Side-chain swaps in a minibinder against ribosome-binding factor A

The target was ribosome-binding factor A from Chlamydiota.

Target sequence: MQRKRIKRLNSLLKEVLADVVMKEVKDPRLAPLVTVTNVNISNDLHHAKVYVSIIGNDKEKRETLEALESGAGFIAISASKKVTMRYFPALIFKLDTTVEEQMKVDSLIEKIHREDEKRQTDNHS

Starting minibinder sequence: ESLAERRKRRMLKRMRERGMSDAAIEHVIDTYDELEARSDELTETQMIVRLNAAYRAARAADEAQ

Modelled complex:
Amino acid sequence: MQRKRIKRLNSLLKEVLADVVMKEVKDPRLAPLVTVTNVNISNDLHHAKVYVSIIGNDKEKRETLEALESGAGFIAISASKKVTMRYFPALIFKLDTTVEEQMKVDSLIEKIHREDEKRQTDNHS
Amino acid sequence: ESLAERRKRRMLKRMRERGMSDAAIEHVIDTYDELEARSDELTETQMIVRLNAAYRAARAADEAQ
Repeated sequence: MQRKRIKRLNSLLKEVLADVVMKEVKDPRLAPLVTVTNVNISNDLHHAKVYVSIIGNDKEKRETLEALESGAGFIAISASKKVTMRYFPALIFKLDTTVEEQMKVDSLIEKIHREDEKRQTDNHS
Repeated sequence: ESLAERRKRRMLKRMRERGMSDAAIEHVIDTYDELEARSDELTETQMIVRLNAAYRAARAADEAQ
């Protein structure tokens, strides 16, 4: 019972929070795409970790997190109007570390590919 | 309107508000469309990572001009 309800609640919050962040957060520090990749509500339902991925450089990512954290109360209020919950959890925004690690690897691979393409273009032309 | 189309409109709006050139915005949007066409082959994480690379390249090209 509790495991299935937690799983459903995490999925609902992911959808609702993604919608609120996309439509209702107007902070100019937000990067062009901020994706809610996962939500993990605590067993006592008092807190929810909201994992986000952010396209951008390091500065844009830091500024986006700052905007989300400063607006966490307002995001929670907006999201609470879209769901039927007795207690809406306090939101804690975190970068999705798995996505961040993959972005770093992809950036390195892209640099290597550009250098290889330069050498191959010179050889094939 | 699909979620992908809504995301695209919001991305476009935010990129314009940040003053990105039409060429840079077009590059990012074209990449987004390509990734969505392949969504059956890619995880959401893979799509985000590839879109991030395109966005960073587009921003770098704008700053060099």

All structures and binding effects described here came from calculation rather than experiment.

(1) The first mutant combined R10M and R14Y in binder helix 1. R10 had packed on target M22 and K23, while R14 lay against target L30 and P32 and hydrogen-bonded to the backbone of V21 and M22. Predicted affinity fell, and the starting design remained the reference. Y14 lay on target A31, P32 and E60 without those hydrogen bonds, and binder R18 lost its salt bridge to E60. Tyrosine probably could not replace arginine as a donor to backbone carbonyls, although M10, which kept only target M22, may have contributed.

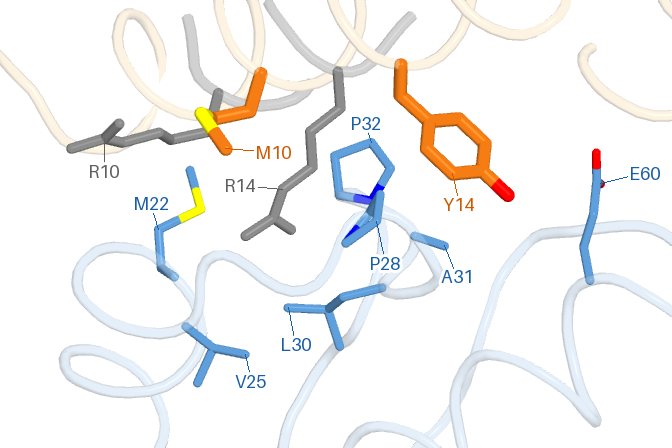
R14Y and R10M near target M22, L30, P32 and E60, with old side chains gray, new ones orange and target residues blue. Here and below, any dashes link polar atoms that lie close in one sampled model; only those that persist from model to model count as bonds in the text.

(2) R7D in helix 1 was joined by I48V, A53L and Y55I in helix 3. Binder R7 and A53 had only grazed the target, whereas I48 packed on target T35 and S53. Y55 covered target P32, I55, G56 and E60, hydrogen-bonding to the last. The calculation strongly disfavored this mutant. It yielded no reliable binding pose, so contacts could not identify the responsible swap.

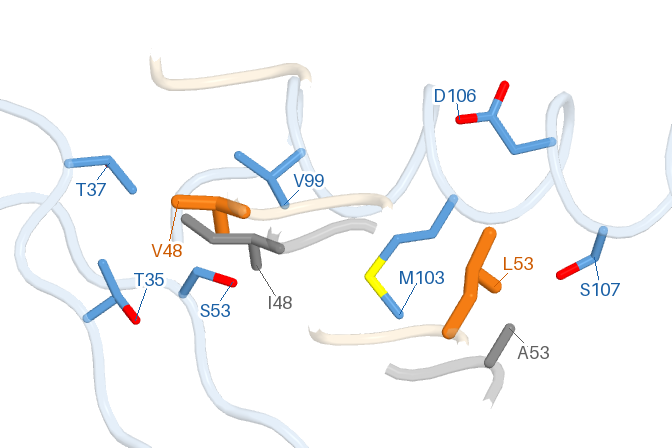
I48V and A53L beside target T35, S53, M103 and D106.

(3) This mutant carried M11W, E44H, I48S and R56E. Binder M11 had rested on target L33, E44 had skimmed target K14 and T35, I48 had packed on T35 and S53, and R56 had contacted N57 and hydrogen-bonded to the G56 backbone. The set was predicted to impair binding severely. W11 still met target L33, but H44 had no stable partner, S48 scarcely reached the surface and E56 lost the hydrogen bond. Trading a bulky hydrophobic residue for serine was one plausible cost.

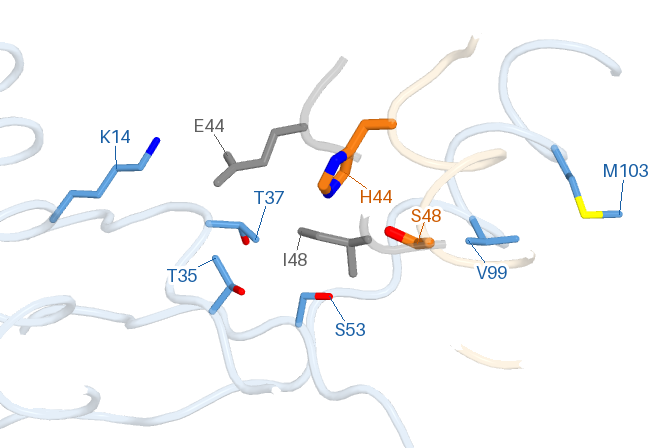
I48S and E44H near target K14, T35, T37 and S53.

(4) R7Q and R10L replaced two arginines in helix 1. R7 had brushed target M22 and L33, and R10 had packed on M22 and K23, close to the positively charged K26. The pair was predicted to be beneficial and was carried into a new reference. Q7 settled on target L33 and L10 on M22. Removing positive charge near the target's lysines while covering hydrophobic side chains probably helped, though neither swap was tested alone.

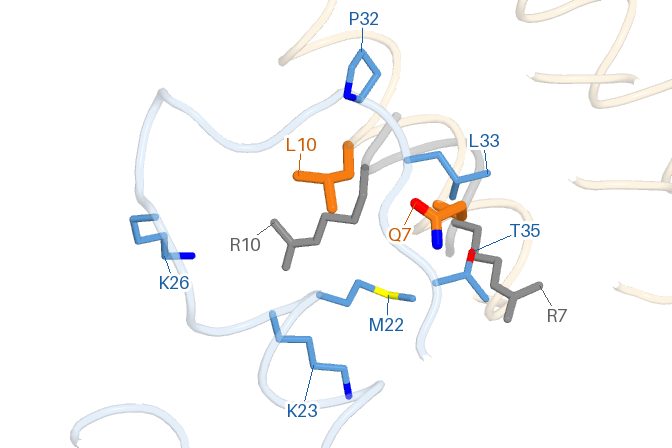
R10L and R7Q with target M22, K23, K26 and L33.

(5) R14Y was next combined with E44D, Q46E and Y55F. In the reference, R14 packed on target L30 and P32 and hydrogen-bonded to the A31 backbone. Binder E44 lightly touched target K14, T35 and T37, Q46 had no lasting contact, and Y55 spanned P32, I55, G56 and E60. Predicted affinity fell steeply, and the mutant could not be placed with confidence. The return of tyrosine at position 14 made that swap a suspect, but no contacts were available to confirm it.

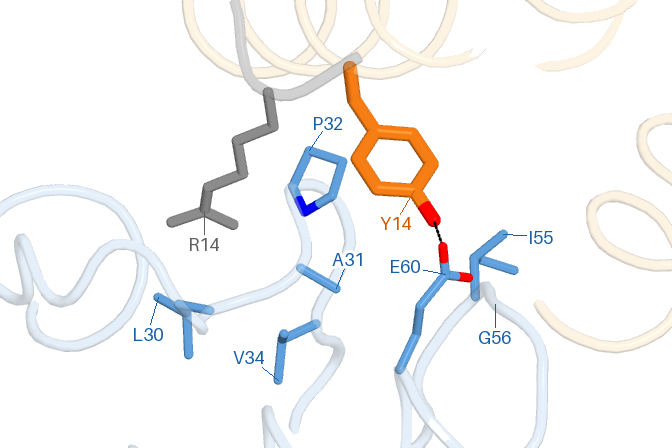
R14Y beside target L30, A31, P32 and E60.

(6) L3Q, L10I, R14S and Y55F were made together. Both binder leucines had packed on target M22, R14 had held the L30–P32 loop, and Y55 had hydrogen-bonded to target E60. The result was predicted to be highly deleterious. Q3 and I10 stayed on target M22, but S14 retained only P32, and F55 only P32 and I55. Binder N52 also lost its hydrogen bond to target G56. Serine was presumably too short to reach the loop backbone, and phenylalanine lacked the hydroxyl for E60, but their shares of the loss could not be separated.

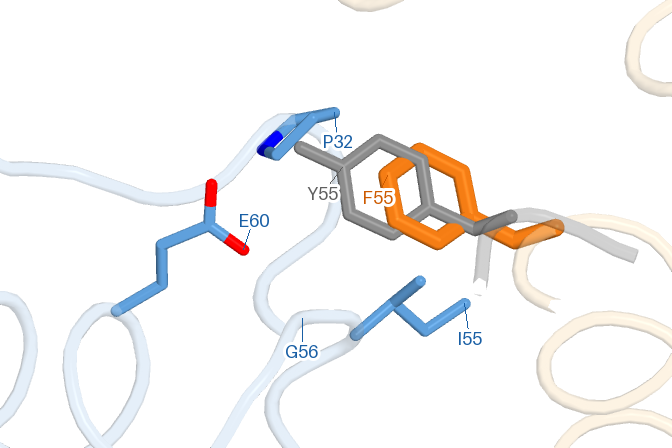
Y55F against target P32, I55, G56 and E60.

(7) Y55M and R59Q altered two helix 3 residues that met target E60, the tyrosine through a hydrogen bond and the arginine through a salt bridge. The mutant was heavily disfavored by the calculation, which found no dependable pose. Giving up both polar links at once may have been too costly, although there were no contacts from which to judge.

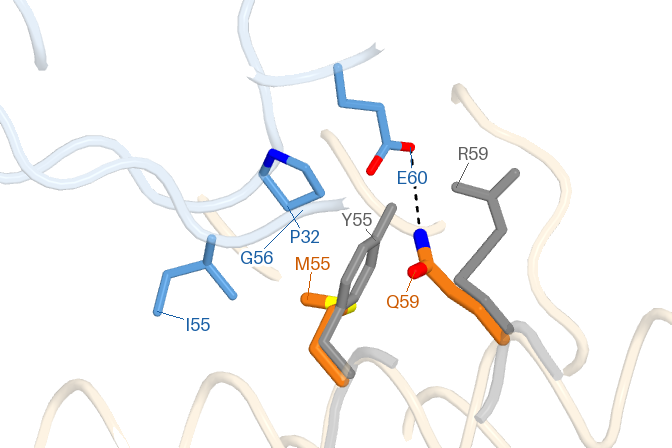
Y55M and R59Q near target P32, I55, G56 and E60.

(8) R6Y and E17A both lay in helix 1. R6 had packed on target M22 and K23, bringing its charge near that lysine's, while E17 had no steady partner on the target. Predicted affinity rose, and this mutant became the reference. Y6 preserved the packing without the like-charge pairing, a likely source of the gain. A17 remained out of contact, though alanine may have helped by stabilizing the helix.

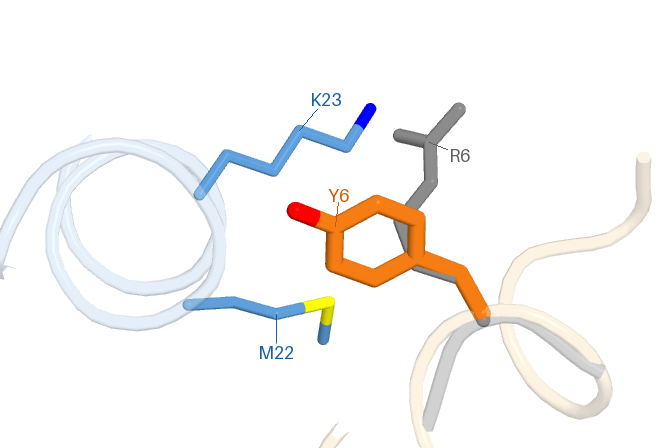
R6Y beside target M22 and K23.

(9) The swaps here were Y6T, R18N, I48V and L51M. Binder Y6 had covered target M22 and K23, and R18 had packed on P32, hydrogen-bonded to the L30 backbone and formed a salt bridge with E60. I48 had sat on target T35 and S53, and L51 had grazed L33. A large drop in affinity was predicted. V48 added target V99 and M51 packed on L33, but T6 and N18 hardly reached their partners, and binder R14 lost its bond to target A31. The weakened hold on that loop probably outweighed the new packing.

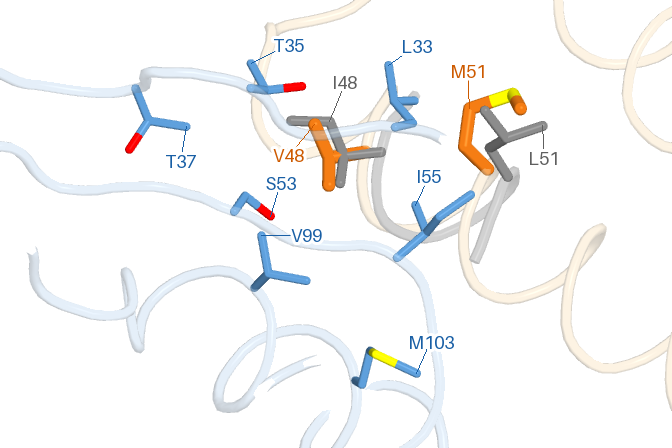
I48V and L51M near target L33, T35, S53 and V99.

(10) L10K, R14M, N52E and Y55H involved both contacting helices. Binder L10 had packed on target M22, R14 had bonded to the A31 backbone, N52 had packed on I55 and M103 and bonded to the G56 backbone, and Y55 had stretched from P32 to E60. The combination was predicted to impair binding greatly. K10 gained a hydrogen bond to the target M22 backbone and E52 a salt bridge to K61, but the bonds to A31 and G56 disappeared, and H55 kept only target I55. Neither methionine nor charged glutamate can donate a side-chain hydrogen bond, which may explain part of the loss.

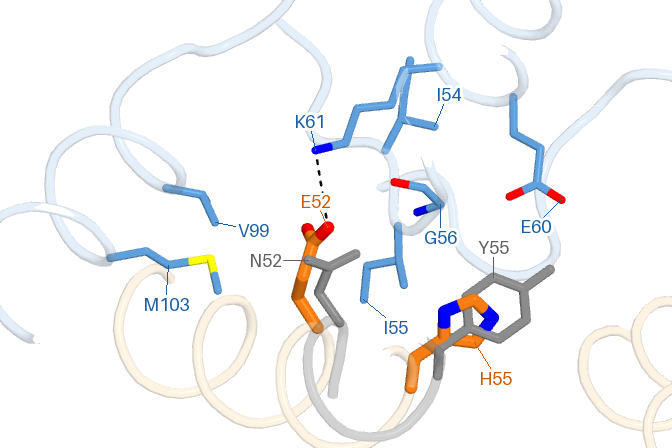
N52E and Y55H with target I55, G56, E60, K61 and M103.

(11) L3E was combined with T45L, I48L and N52Q. Binder L3 had touched target M22, T45 had packed on V99 and Q102, I48 on T35 and S53, and N52 on I55 and M103, with a hydrogen bond to G56. The calculation favored this mutant, and all four swaps entered the reference. E3 formed a salt bridge with target K23, despite lying near the acidic D19. L45 added target T98, L48 shifted onto V99, and Q52 reached V99 while keeping the asparagine's contacts. Binder V49 also met target V99, and L51 met I55. Fuller burial of V99 and the new charge pair were both plausible contributors.

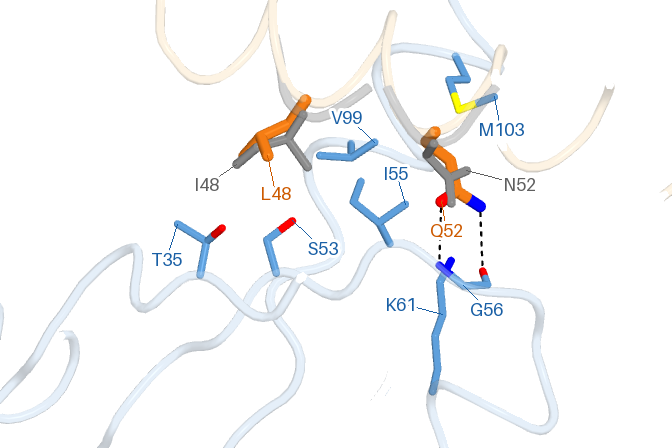
N52Q and I48L among target T35, I55, G56, V99 and M103.

(12) Y6I and Y55L exchanged two tyrosines for aliphatic residues. Y6 had packed on target M22 and K23, and Y55 on P32, I55, G56 and E60. The pair was predicted to be neutral, and the reference was kept. I6 only skimmed target K23, and L55 held only target I55, while binder L48 picked up T35 and I55. That repacking may have compensated, but the contacts did not fully explain the tolerance. Neither ring, nor the tyrosine's bond to target E60, appeared indispensable in this background.

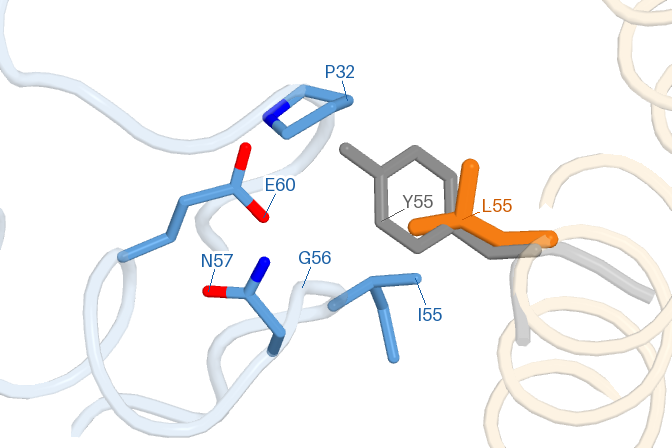
Y55L beside target P32, I55, G56 and E60.

(13) L48Y and L51Y put aromatic rings in helix 3, where the leucines had packed on target V99 and I55, respectively. Predicted affinity fell sharply. Y48 left target V99 to pack on and hydrogen-bond with T35, and Y51 touched L33 as well as I55. The contacts alone did not account for so large a loss, but the rings may have been too bulky for a closely fitted surface.

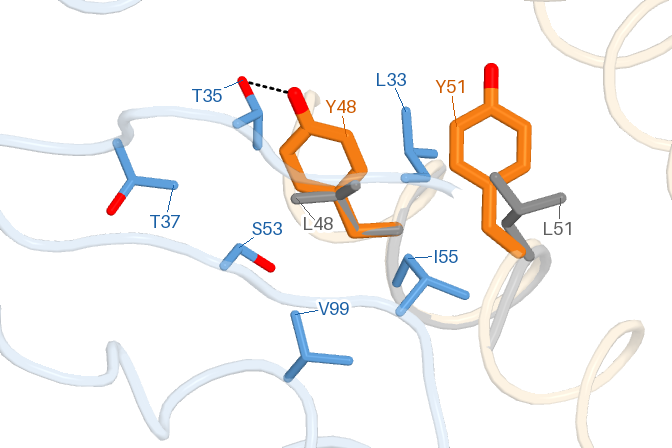
L48Y and L51Y near target L33, T35, I55 and V99.

(14) R18K and R59W changed two arginines that formed salt bridges with target E60; R18 also bonded to the target L30 backbone. Predicted binding was essentially unchanged, so neither swap was retained. K18 lost the backbone bond but kept the salt bridge and packed on target P32, whereas W59 made no persistent contact. The charge at binder position 18 seemed sufficient while Y55 was still present.

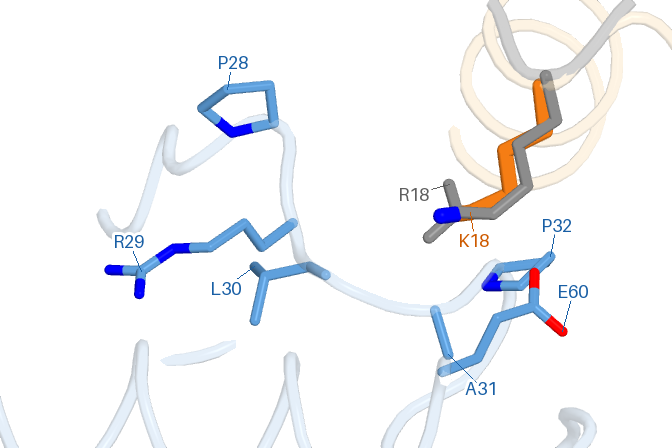
R18K with target L30, P32 and E60.

(15) L45R and R56L lay toward opposite ends of the helix 3 contact surface. L45 had packed on target T98, V99 and Q102, and R56 by now only grazed M103. The calculation showed no clear preference, and the reference stood. R45 kept only target T98, while L56 packed on N57. Either both positions were permissive or a loss and a gain cancelled.

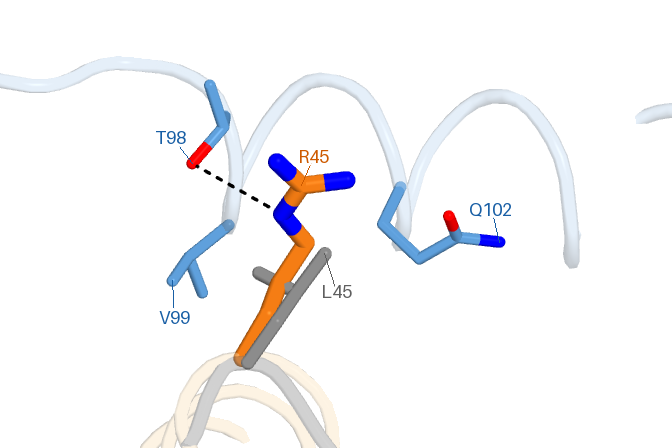
L45R beside target T98, V99 and Q102.

(16) E3L and R14Y were paired in helix 1. E3 had packed on target M22 and formed a salt bridge with K23, and R14 had lain on L30 and P32, bonded to the A31 backbone. This mutant was predicted to be strongly deleterious, and no credible pose emerged. Earlier references had tolerated leucine at position 3, so the tyrosine was the likelier cause.

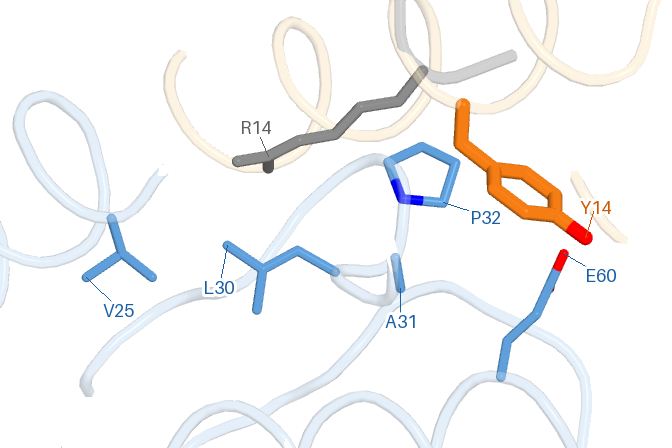
R14Y laid onto the reference's pose, near target L30, A31, P32 and E60.

(17) R14L and R59H replaced the binder arginine bonded to the target A31 backbone and the helix 3 arginine paired with target E60. The calculation disfavored the mutant, leaving the reference in place. L14 kept only target P32, and H59 had no stable contact. Because the salt bridge at position 59 had been given up without net cost in mutant 14, the loss probably arose at position 14.

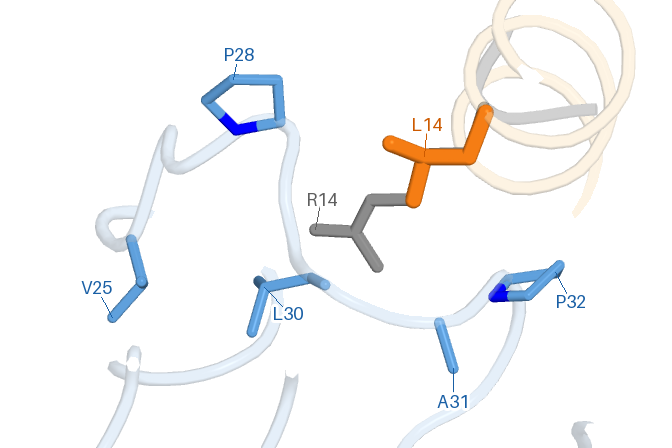
R14L against target L30, A31 and P32.

The best design overall was mutant 11, which carried L3E, R6Y, R7Q, R10L, E17A, T45L, I48L and N52Q. It was predicted to bind far better than the starting design, with a confidently modelled interface.

Final sequence: ESEAEYQKRLMLKRMRARGMSDAAIEHVIDTYDELEARSDELTELQMLVRLQAAYRAARAADEAQ

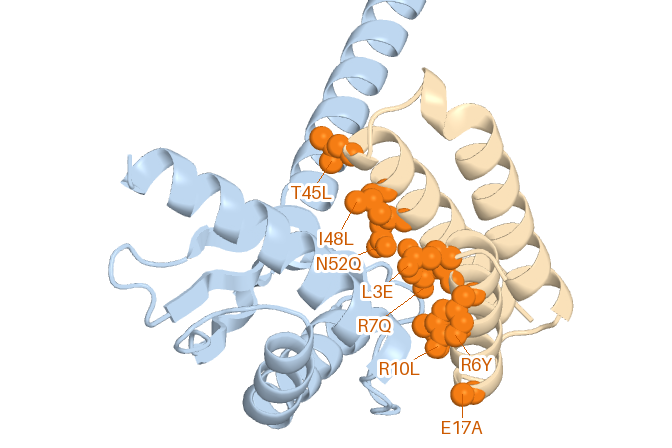
The final complex, with the target pale blue, the binder pale orange and side chains that differ from the start as orange spheres.

In helix 1, the predictions favored arginine at binder position 14, long enough to lie along target L30 and P32 and able to donate a hydrogen bond to the loop backbone. Every mutant that replaced it fared worse, although each also carried other swaps. Position 18 suited a long cation, arginine or lysine, facing target E60. Around target M22, K23 and L33, the calculation preferred uncharged packing residues at binder positions 6, 7 and 10 to the original arginines, and the best design added glutamate at position 3 to pair with K23.

In helix 3, the predictions favored medium-sized aliphatic side chains at binder positions 48, 49 and 51, covering target I55, V99 and M103, with glutamine at 52 adding packing and a bond to the G56 backbone. Tyrosine was the best-supported choice at binder position 55, where leucine was the only replacement seen in a neutral mutant. Positions 45, 56 and 59 appeared more permissive. The changes to avoid, on these predictions, were replacing R14, shortening R18, placing a small residue at 48, introducing tyrosines at 48 and 51 together, and removing both helix 3 links to target E60 at once.